# Reading a minibinder's interface with a tail fiber assembly protein

Target, the viral tail fiber assembly protein lambda gpK from Pantoea: MKNYVFSAKNNAFYPIVLRSDYEKAGTWPEDGIEVEDNVFEQFSGLAPEGMIRIAGNNGLPLWQNSSPSTPEQKIEIARNQKSLLINTAISFINDKQWGGKYSLGRLSEDEIIKYKLWLDYLDKLEAVDFQEGIPDIWPEKPE

Starting binder, 64 residues: SFRYDREAVRRAVRRKVPEDKVVSVEVKVLMDDDPDEPTVPVDLIVKAVNGQELIIPTVLRRLR

The site on the target includes a strand spanning Ala12 to Pro15, a helical stretch around Tyr22, a loop from Ser44 to Ala47, and a helix running through Gln73 and Leu84. All structures and binding outcomes here are computed, and only experiments could confirm them. Each mutant changes the incumbent, the best binder so far, and is compared with it.

## 1. Lys16→Thr and Gln52→Phe

What happens when the binder's helix and third strand change together?

Result: The mutant ranks far worse. In the incumbent, Lys16 lies against target Phe40, Ser44 and Gly45 and hydrogen-bonds to Ser44 and Leu46, while Gln52 bonds to the backbone of target Gly45 and Ala47. The mutant has no reliable placement. Phenylalanine cannot make those side-chain bonds, but either change could be responsible.

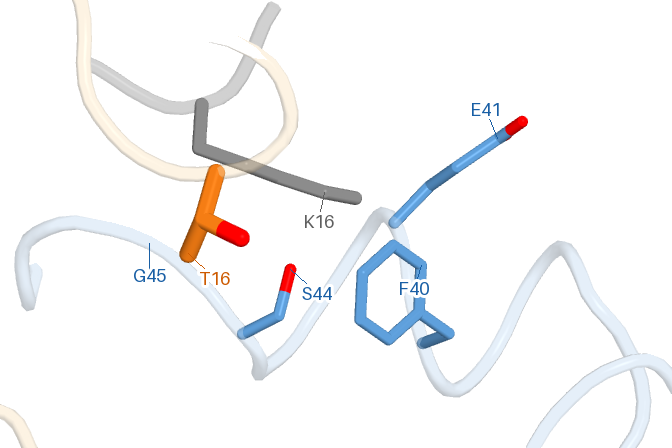
Lys16→Thr near target Phe40, Ser44 and Gly45, with the old side chain gray, the new one orange and target residues blue. In every panel, a dashed line is a polar contact in that particular model; a bond that most other predictions lack is treated as absent in the text.

## 2. Val49→Tyr

How does an aromatic ring fare in this binder loop?

Result: Predicted binding is about the same, so the incumbent stays. Valine touches target Leu84 and bonds through its backbone to Asn80; tyrosine meets target Leu46 instead. That new contact may offset the losses, which include binder Lys47's bond to Asn80.

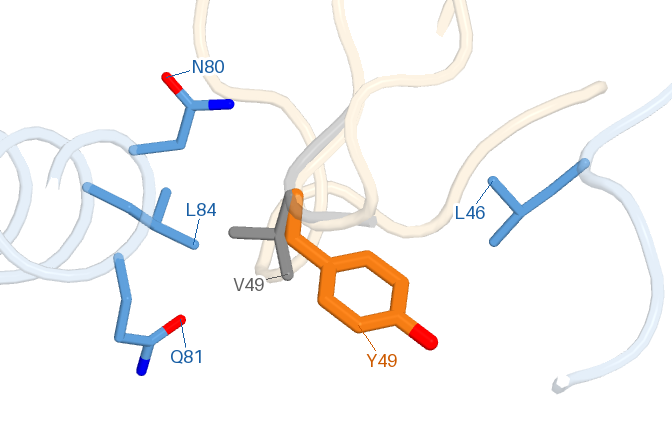
Val49→Tyr beside target Leu46, Asn80 and Leu84.

## 3. Leu54→Arg

What does a positive charge do on the binder's third strand?

Result: This is a much poorer predicted binder. Leucine rests on target Gly45, whereas the arginine mutant cannot be placed with confidence. A long, charged side chain may fit badly so close to the target's backbone.

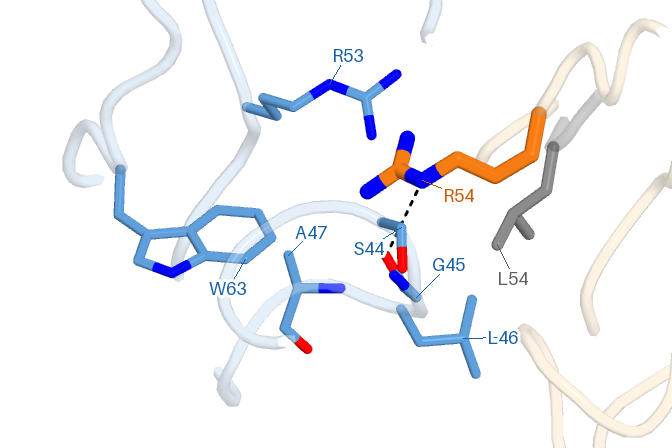
Leu54→Arg near target Gly45, Leu46 and Arg53.

## 4. Pro41→Tyr

How does tyrosine compare with proline on the binder's second strand?

Result: It ranks worse. Proline touches target Asp21, and tyrosine adds Leu18. The contacts do not explain the decline, though proline's rigidity may help shape the strand.

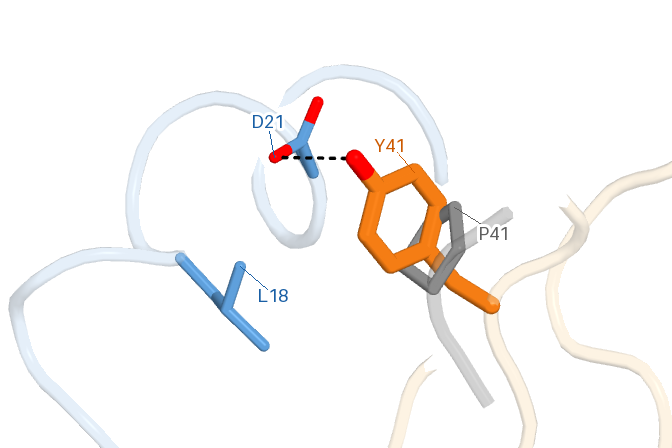
Pro41→Tyr beside target Leu18 and Asp21.

## 5. Asp20→Val

What follows when a binder loop trades an acid for a hydrophobic residue?

Result: The mutant is predicted to bind far worse. Aspartate only grazes target Leu84, yet with valine no dependable complex emerges. So faint a contact cannot explain this; branched valine may distort the loop.

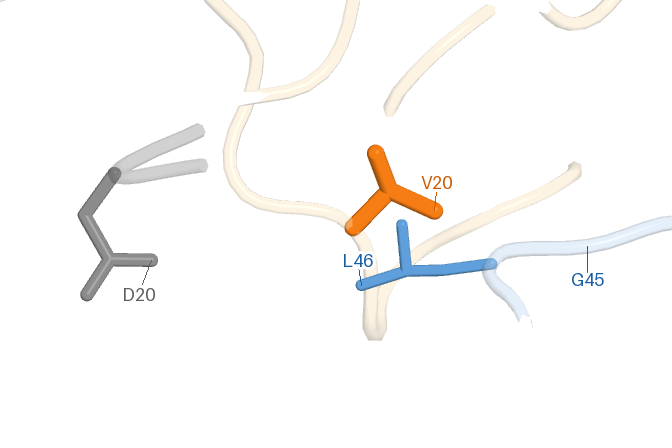
Asp20→Val, overlaid on the incumbent's pose, near target Gly45 and Leu46.

## 6. Gly51→His

What comes of adding a side chain at this glycine on the binder's third strand?

Result: The mutant ranks worse. Glycine hardly reaches target Asn80, while histidine contacts Gln73 and Ile77. Meanwhile, binder Lys47 loses its bond to target Asn80, and binder Gln52 its bond to Gly45. The polar ring may gain too little to compensate.

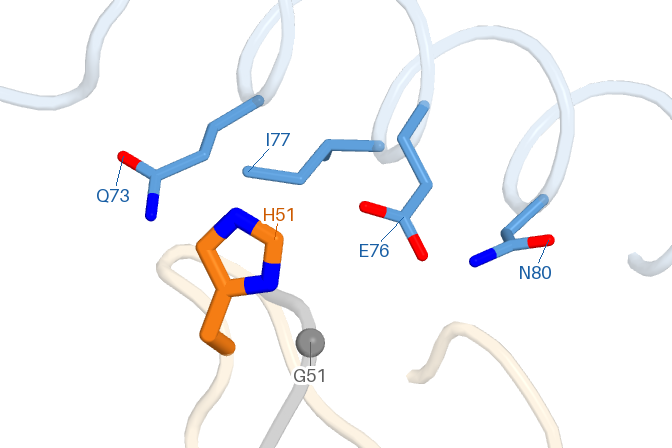
Gly51→His beside target Gln73, Glu76, Ile77 and Asn80.

## 7. Lys21→Phe

How does phenylalanine serve in the loop after the binder's helix?

Result: It makes a poorer predicted binder. Both side chains lie against target Leu46. Binder Val49 and Leu54 gain packing, but binder Lys16 and Gln52 lose bonds to the backbone of target Leu46 and Gly45, respectively. The ring may shift the fit along that loop.

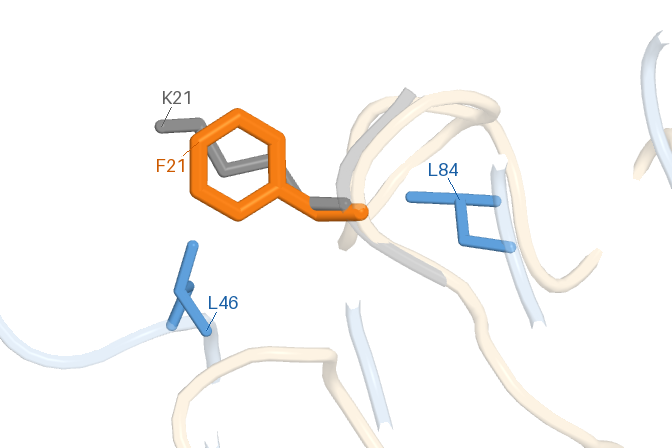
Lys21→Phe near target Leu46 and Leu84.

## 8. Ala48→Tyr

What does extra bulk do on the binder's second strand?

Result: The mutant is predicted to bind worse. Alanine just brushes target Leu46 and Asn80. Tyrosine presses against Leu46, but the bonds from binder Lys47 to Asn80 and binder Gln52 to Gly45 disappear. The ring plausibly nudges its neighbours out of position.

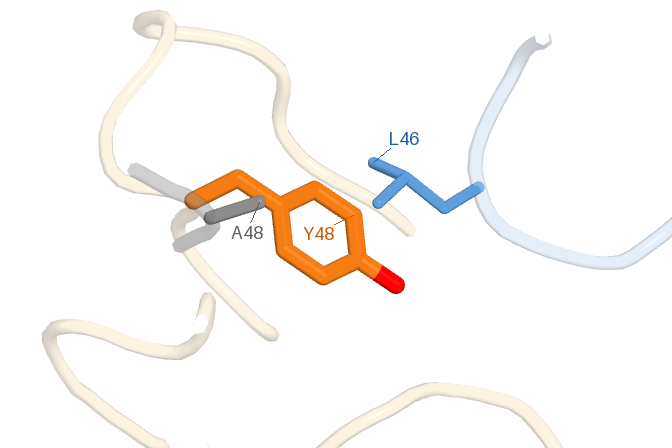
Ala48→Tyr beside target Leu46.

## 9. Lys47→Arg

Does the type of positive side chain matter on that same strand?

Result: The ranking is essentially unchanged, and lysine stays. Its hydrogen bond to target Asn80 gives way to arginine's faint contact with Glu76 and Asn80, which suggests that the bond is dispensable.

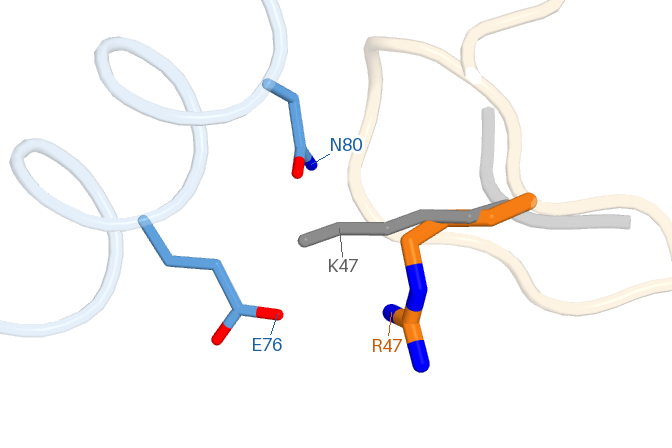
Lys47→Arg near target Glu76 and Asn80.

## 10. Gly51→Leu

How does leucine fare where histidine was tried?

Result: The mutant ranks better and becomes the incumbent. Where glycine offered almost nothing, leucine settles against target Gln73, Glu76 and Ile77. Binder Leu30 also gains target Thr27, and binder Pro41 and Val42 engage Tyr22.

The bonds lost with histidine are lost here too, as is binder Lys16's backbone bond to target Leu46. Leucine's advantage may therefore be its nonpolar shape, suited to Ile77 and the carbon stems of the neighbouring side chains.

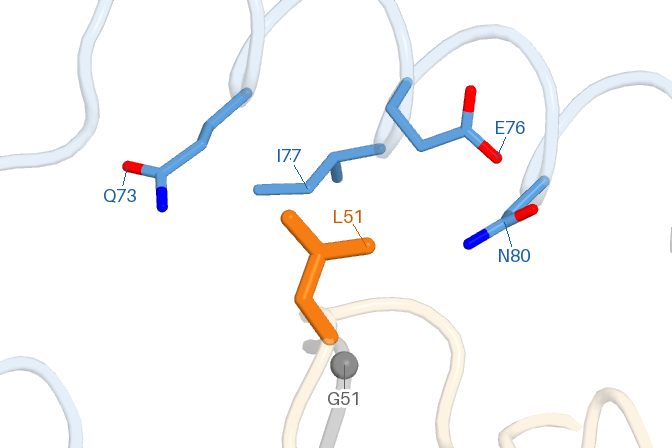
Gly51→Leu beside target Gln73, Glu76, Ile77 and Asn80.

## 11. Lys16→Ala and Val42→Arg

What happens with a shorter side chain on the binder's helix and a longer one on its second strand?

Result: Predicted binding is far worse. Lys16 had covered target Phe40, Ser44 and Gly45, and Val42's backbone had bonded to target Tyr22. No credible binding mode remains. Alanine's short reach or arginine's bulk and charge could be the cause.

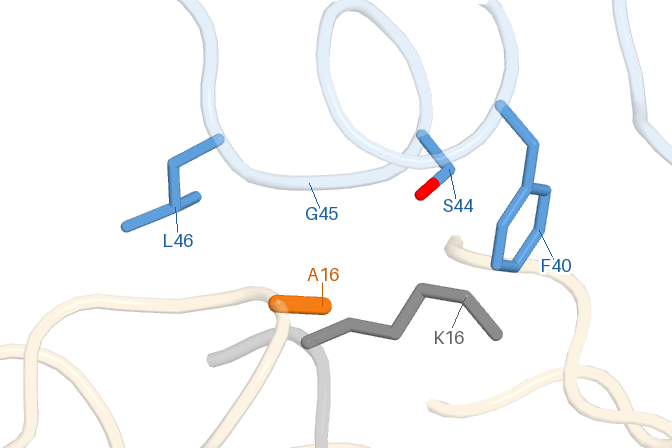
Lys16→Ala, overlaid on the incumbent's pose, near target Phe40, Ser44, Gly45 and Leu46.

## 12. Gln52→Glu and Ile55→Leu

How do these shape-conserving changes on the binder's third strand fare?

Result: The mutant is a better predicted binder, and both changes carry forward. Like glutamine, glutamate touches target Leu46 and Ala47 and bonds to Ala47's backbone. Leucine keeps isoleucine's contact with target Ala12, and binder Lys16 regains its backbone bond to Leu46. A charged carboxylate can be a strong acceptor for a backbone NH, but neither change can be credited alone.

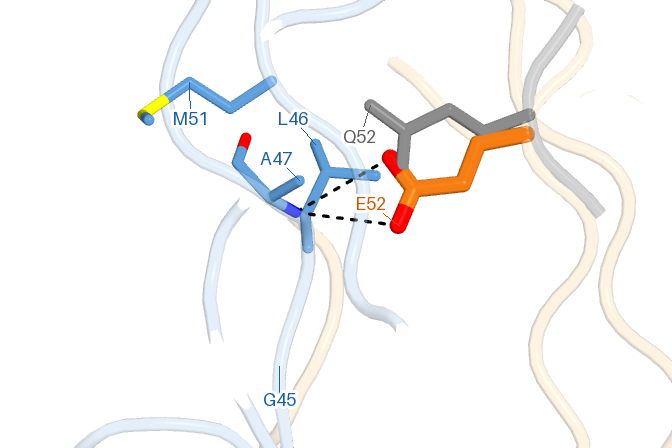
Gln52→Glu beside target Gly45, Leu46 and Ala47.

## 13. Lys16→Gln

What does a neutral amide do at this position on the binder's helix?

Result: The mutant is predicted to bind better and takes over as incumbent. Glutamine keeps target Phe40 and Ser44, gives up Gly45 and the Leu46 bond, and bonds to Ser44's backbone. Its length and amide group seem to suit that loop.

The far end shifts as well. Binder Thr39 bonds to target Asp21, and binder Pro41 and Val59 gain Ala25 and Tyr22, while binder Leu30, Met31 and Val42 lose contacts.

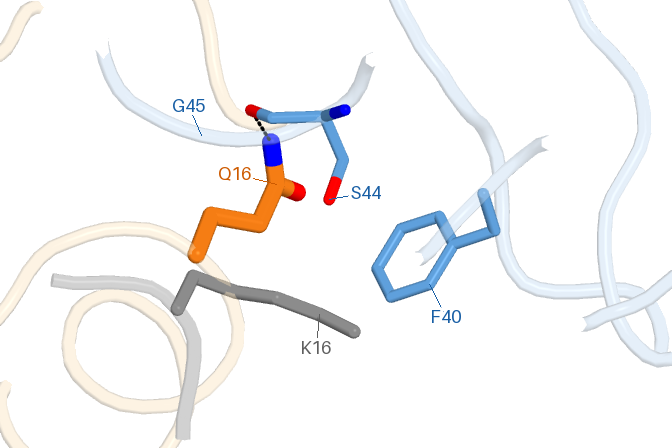
Lys16→Gln beside target Phe40, Ser44 and Gly45.

## 14. Asp20→Asn

What if this binder loop residue loses its charge but keeps its shape?

Result: The ranking holds level, so aspartate stays. Either residue only skims target Leu84, and binder Val42's restored bond to target Tyr22 brings no clear gain. Taken with the valine mutant, this suggests that shape or polarity matters more here than charge.

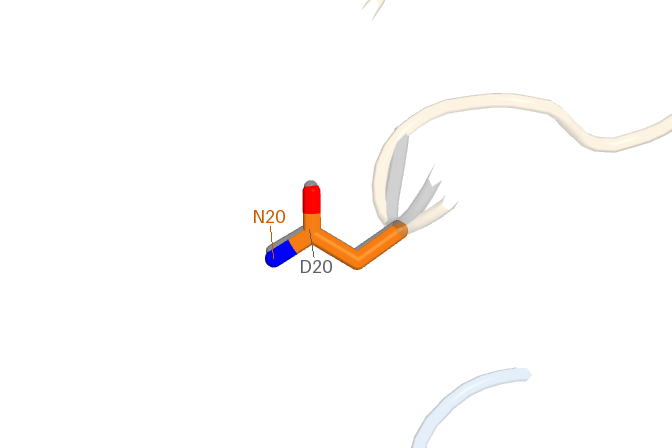
Asp20→Asn, with no target residue close enough to be drawn.

## 15. Arg15→Lys

How does swapping basic residues on the binder's helix play out?

Result: Predicted binding is much the same, and the incumbent remains. Both side chains graze target Tyr4 and Phe40, and arginine also grazes Pro15. A new salt bridge from binder Glu37 to target Lys24 gives no net benefit, perhaps because water competes for these charges.

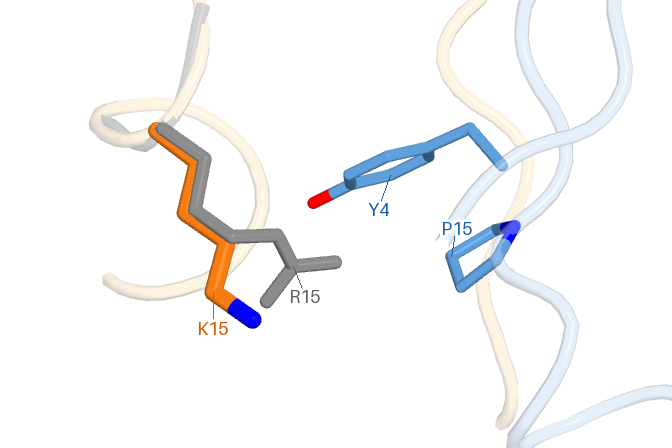
Arg15→Lys near target Tyr4 and Pro15.

## 16. Val17→Gln and Thr58→Val

What happens when a binder loop gains a polar group and the third strand loses one?

Result: The mutant ranks worse. Gln17 largely gives up valine's packing on target Leu46, while position 58 keeps its backbone bond to target Tyr22. Binder Arg15 and Gln16 find new hydrogen bonds, but Gln16 loses target Phe40 and its Ser44 bond, and binder Lys21 leaves Leu46. Uncovering that leucine may be the cost, though the changes are not tested separately.

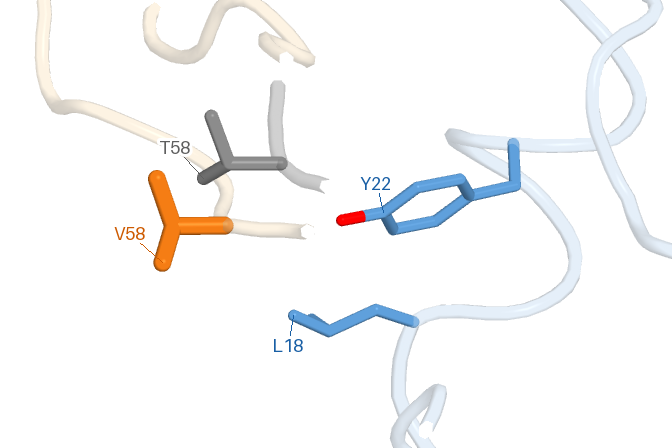
Thr58→Val beside target Leu18 and Tyr22.

## 17. Val23→Thr

What does a hydroxyl in place of a methyl do on the binder's first strand?

Result: It yields a far poorer predicted binder. Valine touches target Asn80, and threonine adds Ser83 and Leu84, while binder Pro41 and Pro57 lose target Ala25 and Ala12. The contacts hardly explain so large a drop; the hydroxyl may be buried without a partner.

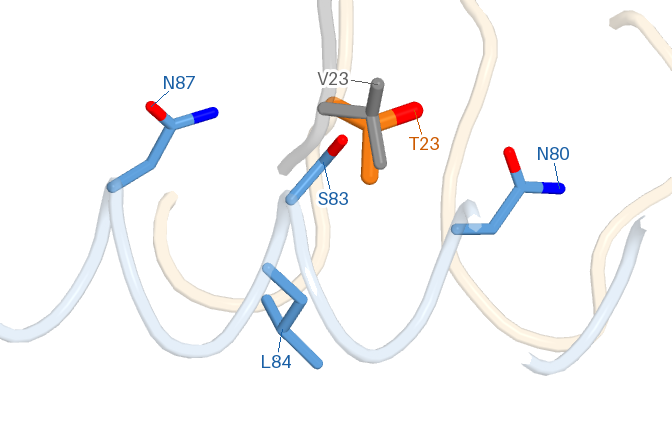
Val23→Thr beside target Asn80, Ser83 and Leu84.

## The best design and what the target favors

The best design is mutant 13, which carries Lys16→Gln, Gly51→Leu, Gln52→Glu and Ile55→Leu. It ranks far better than the start, and its interface is predicted with confidence.

Final binder: SFRYDREAVRRAVRRQVPEDKVVSVEVKVLMDDDPDEPTVPVDLIVKAVNLEELLIPTVLRRLR

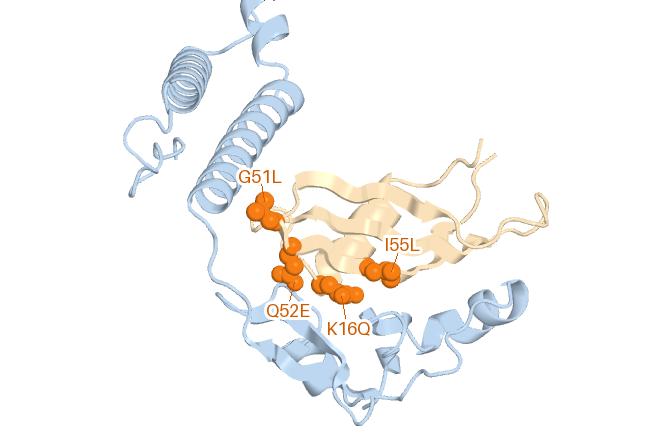
The final complex, with the target pale blue, the binder pale orange and side chains that differ from the start as orange spheres.

At the target's Ser44 to Ala47 loop, the predictions favor side chains that can bond to backbone: binder Gln16 at Ser44, and Glu52, tested only alongside Leu55, at Ala47. Binder Val17 and Lys21 cover target Leu46.

Along the target's Gln73 to Leu84 helix, they favor aliphatic residues, with leucine at binder position 51 and valine at 23. At the other end, binder Leu55 and Pro57 meet the target strand at Ala12, while binder Thr39, Pro41, Thr58 and Val59 gather around target Asp21 and Tyr22.

The predictions argue against aromatic rings at binder positions 21, 41, 48 and 51, arginine at 54, threonine at 23, and valine at 20, which seems to need a small polar residue. Short side chains at 16 are suspect, though they appear only in paired changes. Extra contacts alone do not ensure better predicted binding, so each change should be judged by its effect on the whole interface.